# Mutating a nanobody against a sigma-24 subunit

The starting design is a nanobody whose three CDR loops rest against helices of its target, an ECF-subfamily RNA polymerase sigma-24 subunit from Sphingobacteriaceae.

Target: MREQSAWDDRSMWDGLVDGQQGAFTALVRRYTDTLYDYGMRLCTDEELVKDCVQEVFLFIWRRRQYLQQPVSLKFYLMKAVRNKIGRELPKWQMKEQLQESEYQFPDFFIELDEQTATPPAVRKRLKSYIDQLSPRQREILYLRFYEGLRQQKIAEMMNLNHQSVYNLLRGALVALKKKVDYETLIAYWCFFFVLLFFS

Starting binder: QVQLVETGGGLVQPGGSLKLSCAASGSLGDFILTGWYRQAPGKQRELVATMFLNGKTYSEDSVKGRFTISRDNAKNTVYLQMNSLKPEDTAVYYCNAVRGFFFGGQYWGQGTQVTVSS

Numbering is sequential along each chain, and mutations are always in the binder. In CDR2, F52 and Y58 cover a hydrophobic patch formed by target F24, F57, L58 and W61. In CDR3, F101 and F102 lie against target Y36 and make backbone hydrogen bonds to target D33. All structures and binding effects here are computed and would need confirming by experiment.

Each variant is compared with the reference, the best design so far.

## K56G/V98Y

Q: Binder K56 forms a salt bridge with target E55 and touches L58, while binder V98 meets target R29. Does K56G/V98Y push predicted affinity up or down?

A: Up, and this variant becomes the reference. G56 loses the salt bridge, Y98 lies against target R29, and binder E60 gains a hydrogen bond to target Q21. An aromatic ring may suit the arginine, though neither mutation is tested alone.

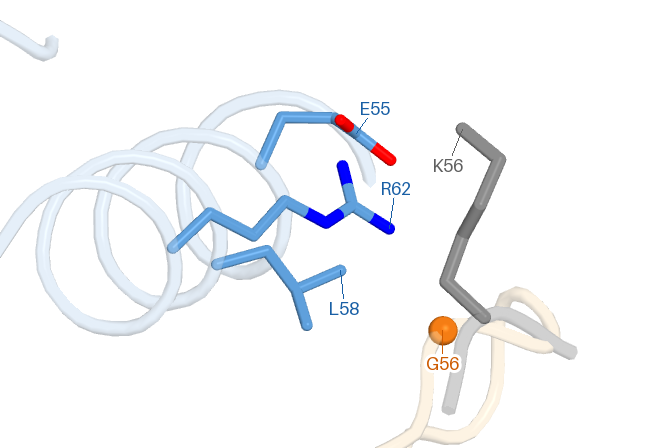
K56G near target E55, L58 and R62, with the old side chain gray, the new residue orange and the target blue. Here and below, any dashes link polar atoms that lie close in one sampled model; the text goes by what most predictions agree on, which may be fewer bonds.

## F101M/F102L

Q: Both phenylalanines contact target D33 and Y36. Is the binder improved by F101M/F102L?

A: It appears not: predicted binding worsens sharply. No reliable pose emerges, perhaps because flexible aliphatic chains cannot replace one or both rings.

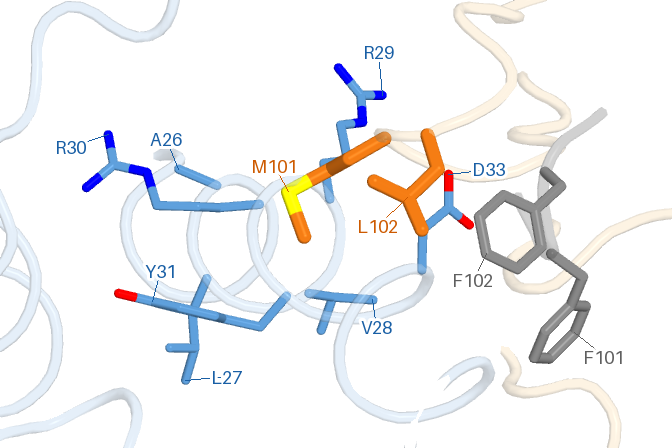
F101M/F102L overlaid on the reference pose, with target V28, R29 and D33.

## F101D/F102K

Q: Binder F101 also touches target T32 and K50, and binder F102 reaches target D37. Does F101D/F102K reduce the predicted hold?

A: Yes, greatly. The binder cannot be placed with confidence; aspartate at 101 may be repelled by target D33.

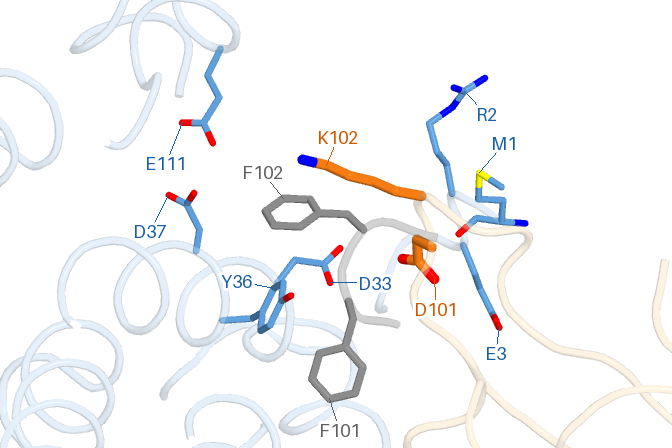
F101D/F102K overlaid on the reference pose, with target D33, Y36 and D37.

## L53Q/Y58K

Q: Binder L53 makes a backbone hydrogen bond to target Q54, and binder Y58 contacts target F24, T25 and W61. Where does L53Q/Y58K stand in predicted binding?

A: Far behind the reference. Its placement is uncertain, and lysine plausibly suits the aromatic patch poorly.

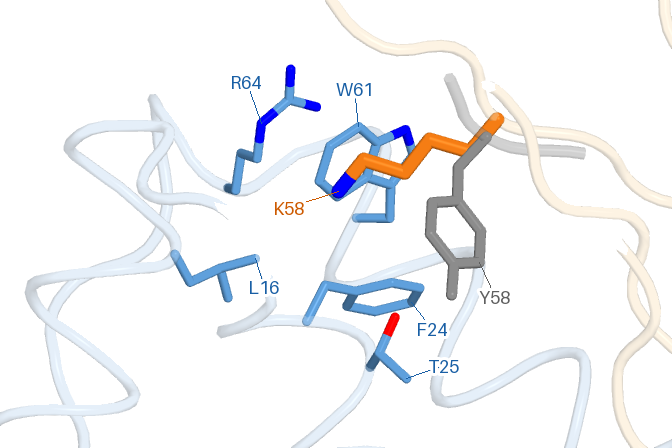
Y58K overlaid on the reference pose, with target F24, T25 and W61.

## L33W/L53F

Q: These leucines contact target V28 and Q54, respectively. Is binding expected to be better or worse after L33W/L53F?

A: Much worse. No dependable pose is found, possibly because the larger rings crowd the interface.

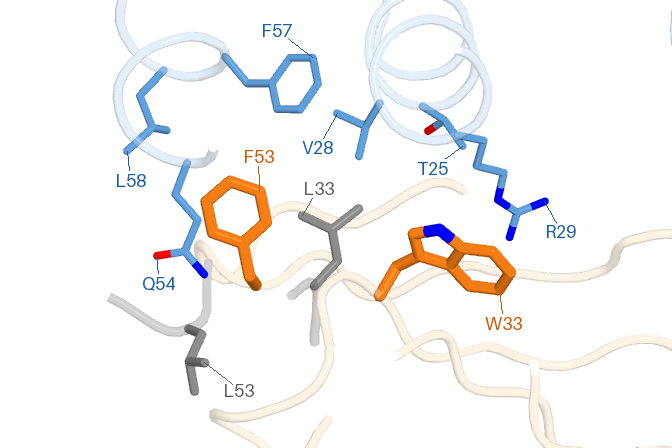
L33W/L53F with target T25, V28, Q54 and F57.

## N54L/Q106F

Q: Binder N54 hydrogen-bonds to target D51, Q54 and E55, and binder Q106 to target R29. Does N54L/Q106F move predicted affinity up or down?

A: Far down. The pose is unresolved, and a likely cost is that neither new side chain can hydrogen-bond.

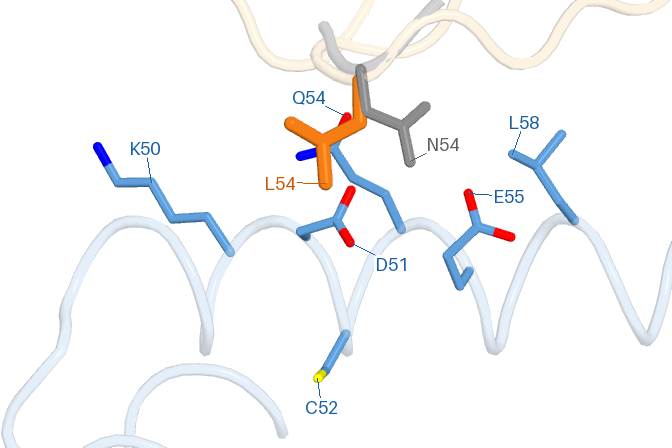
N54L overlaid on the reference pose, with target D51, Q54 and E55.

## Y98I/F101I

Q: Binder Y98 rests against target R29, and binder F101 among target T32, Y36 and K50. Does Y98I/F101I improve the binder?

A: Apparently not: modelled binding is far weaker, with no settled pose. Branched isoleucine may be a poor substitute for a flat ring at either site.

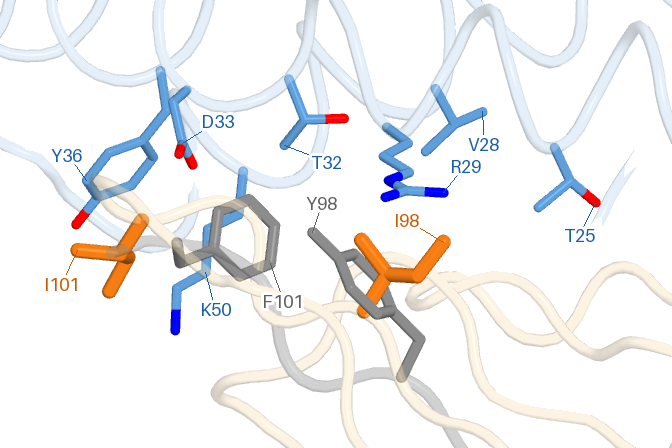
Y98I/F101I with target R29, T32, Y36 and K50.

## I32E/G56I

Q: Binder I32 touches target T32 and Q54, while binder G56 only grazes target L58 and R62. Does I32E/G56I loosen the predicted hold?

A: Yes, severely, leaving the pose in doubt. Burying a charge at 32 or losing glycine's flexibility could be responsible.

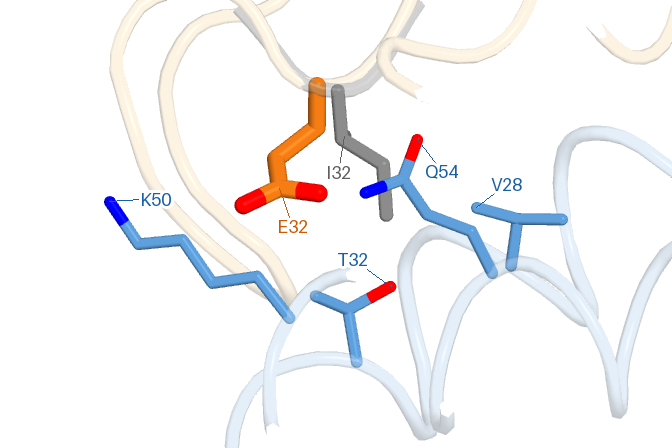
I32E overlaid on the reference pose, with target V28, T32 and Q54.

## F101D/Q106W

Q: Binder F101 leans on target Y36, and binder Q106 bonds to target R29. Where does F101D/Q106W stand?

A: Far behind the reference in predicted binding, without a trustworthy pose. This second setback with aspartate suggests that 101 needs hydrophobic contact, although tryptophan may contribute.

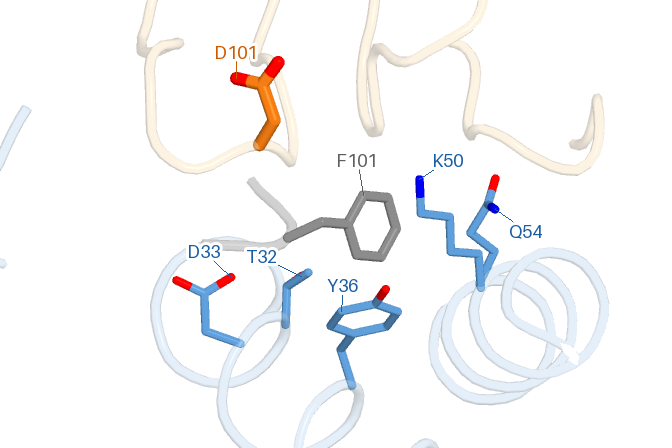
F101D overlaid on the reference pose, with target D33, Y36 and K50.

## L53I/Y58V

Q: Binder L53 bonds to target Q54; binder Y58 covers target F24 and W61 and hydrogen-bonds to T25. Would binding be better or worse after L53I/Y58V?

A: Neither: it is predicted to be similar, so the reference stays. I53 keeps the backbone bond, V58 still touches both rings, and binder Y37 now bonds to target T25. Hydrophobic contact at 58 thus seems sufficient.

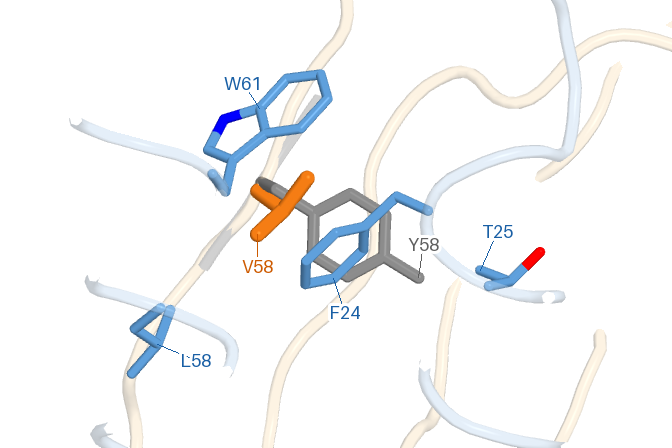
Y58V with target F24, T25 and W61.

## I32L/F102R

Q: Binder I32 meets target T32 and Q54, and binder F102 lies along target D33, Y36 and D37. Is the binder improved by I32L/F102R?

A: It appears so: predicted binding is far stronger, and this becomes the reference. Both positions keep their partners, and R102 adds a salt bridge to target D37. Matching this acidic patch probably explains the gain, though L32 may share the credit.

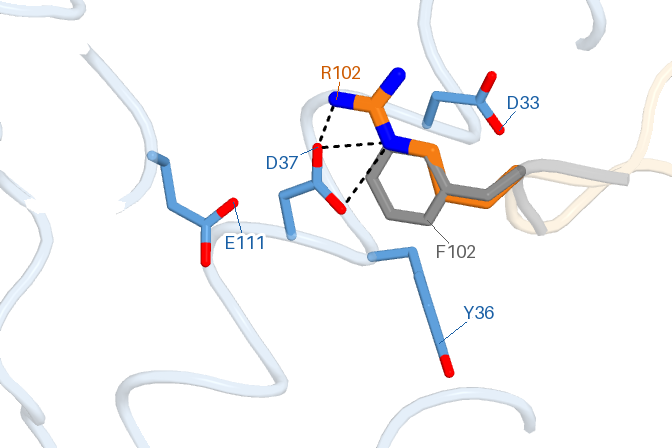
F102R with target D33, Y36 and D37.

## F52H/T57A

Q: Binder F52 nestles among target F24, V28, Q54, F57 and L58, while binder T57 skims target L58 and W61. Does F52H/T57A reduce the predicted hold?

A: Yes, greatly, and no clear pose remains. Histidine may be too polar for this largely hydrophobic patch.

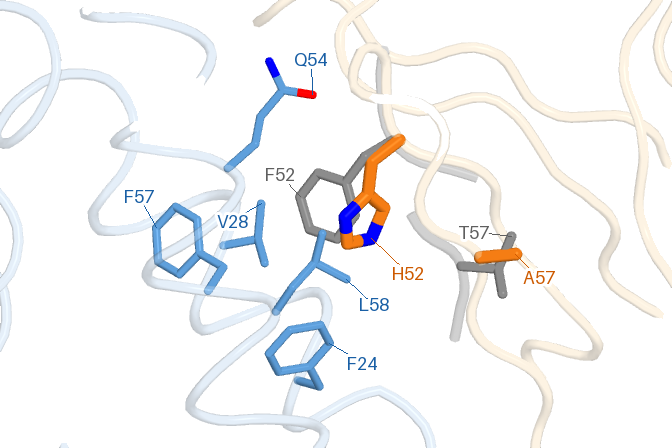
F52H/T57A overlaid on the reference pose, with target F24, F57 and L58.

## F52D/F101V

Q: Binder F52 occupies that patch, and binder F101 touches target T32, Y36, K50 and V53. Where does F52D/F101V stand in predicted binding?

A: Far behind the reference. Its position is uncertain; aspartate would presumably bury a charge, and valine would fill less space.

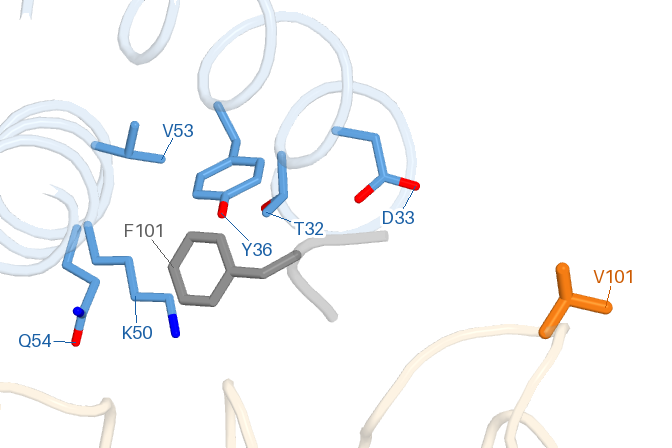
F101V overlaid on the reference pose, with target T32, Y36 and V53.

## F52M/F101S

Q: The same rings meet target F24 and Y36, respectively. Is binding expected to be better or worse after F52M/F101S?

A: Much worse, with no convincing pose. Methionine stays hydrophobic, but its shape, or the small polar serine, may leave gaps.

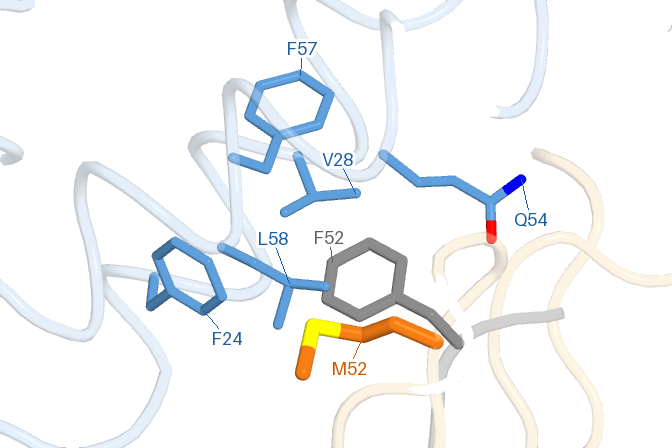
F52M overlaid on the reference pose, with target F24, V28 and F57.

## L33V/Y98I

Q: Binder L33 now only brushes target T25 and V28, while binder Y98 lies against target R29. Does L33V/Y98I push predicted affinity up or down?

A: Steeply down, and the binder cannot be reliably placed. Y98I has appeared in a large loss before, hinting that isoleucine partners the arginine poorly.

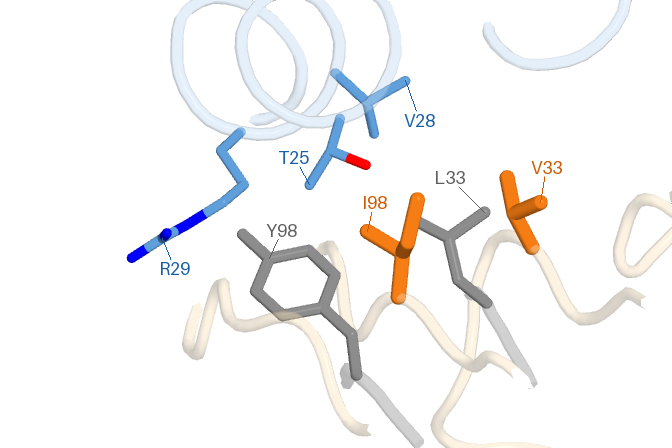
L33V/Y98I with target T25, V28 and R29.

## Y58R/F101V

Q: Binder Y58 contacts target F24 and W61, and binder F101 sits by target Y36 and V53. Does Y58R/F101V improve the binder?

A: It seems not: computed binding is far worse. The pose is undetermined, perhaps because both hydrophobic sites are disturbed.

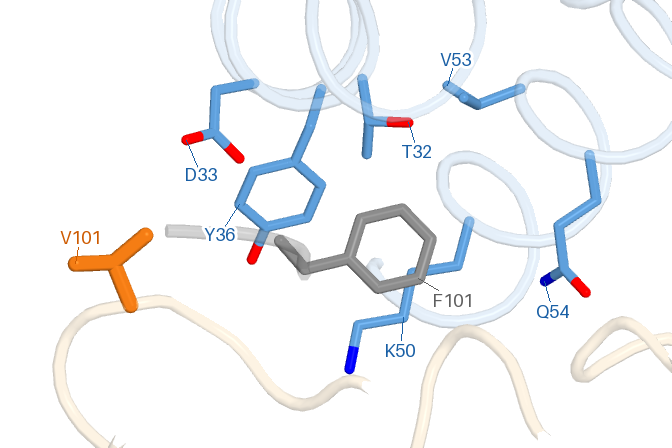
F101V overlaid on the reference pose, with target Y36, K50 and V53.

## Y98E/Q106M

Q: Binder Y98 rests on target R29, to which binder Q106 hydrogen-bonds. Does Y98E/Q106M weaken the predicted hold?

A: No, it is about the same, and the reference stays. E98 forms a salt bridge with target R29, while M106 scarcely reaches it. The new bridge may offset the lost hydrogen bond.

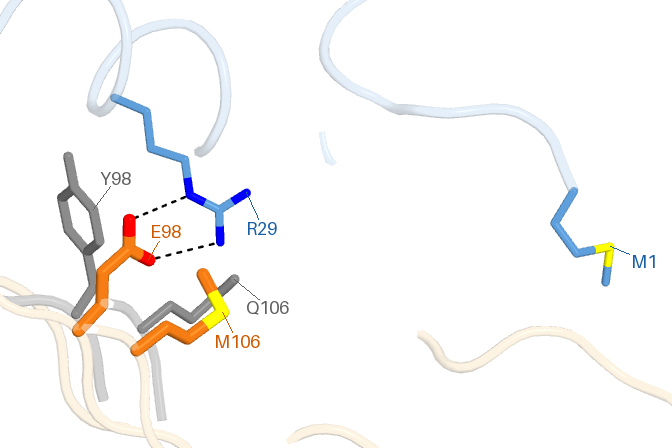
Y98E/Q106M with target M1 and R29.

## Y98W/R102K

Q: Binder Y98 touches target R29, and binder R102 pairs with target D37. Where does Y98W/R102K stand in predicted binding?

A: Roughly level with the reference, which is kept. W98 contacts target R29 and T32, and K102 preserves the salt bridge, suggesting that either positive side chain serves.

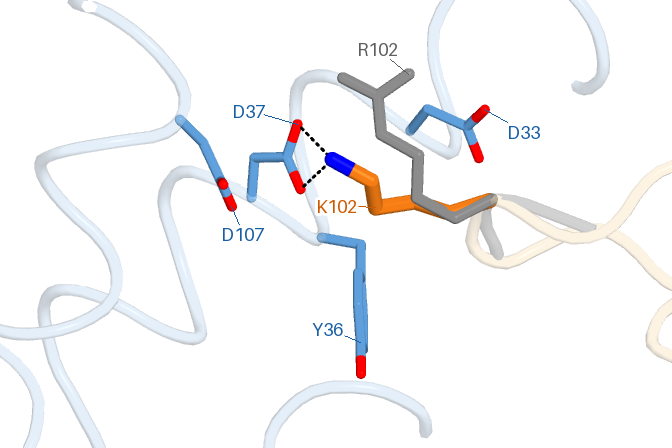
R102K with target D33, Y36 and D37.

## I32L/K56G/V98Y/F102R

The best design overall carries these four mutations and is predicted to bind far better than the start.

Final binder: QVQLVETGGGLVQPGGSLKLSCAASGSLGDFLLTGWYRQAPGKQRELVATMFLNGGTYSEDSVKGRFTISRDNAKNTVYLQMNSLKPEDTAVYYCNAYRGFRFGGQYWGQGTQVTVSS

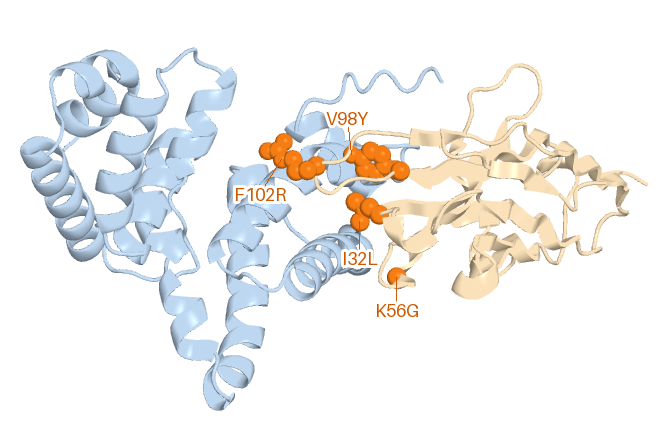
The final complex, with the target pale blue, the binder pale orange and the mutated side chains as orange spheres.

## What this target wants

Because the mutations come in pairs, preferences at single positions are inferences. The predictions favor keeping binder F52 in the patch around target F24 and F57, and binder F101 against target Y36. Every variant that replaces either fares far worse.

Around these anchors, they favor arginine or lysine at binder 102 facing target D37, leucine or isoleucine at 32 and 53, and tyrosine or valine at 58. Binder N54 supplies hydrogen bonds to target D51 and E55. Target R29 appears to accept an aromatic ring or glutamate at binder 98, and the salt bridge from binder 56 seems dispensable.

The predictions argue against charges at binder 32, 52, 58 or 101, isoleucine at 98, large rings at 33 and 53 together, and hydrophobic replacements at 54 and 106 together.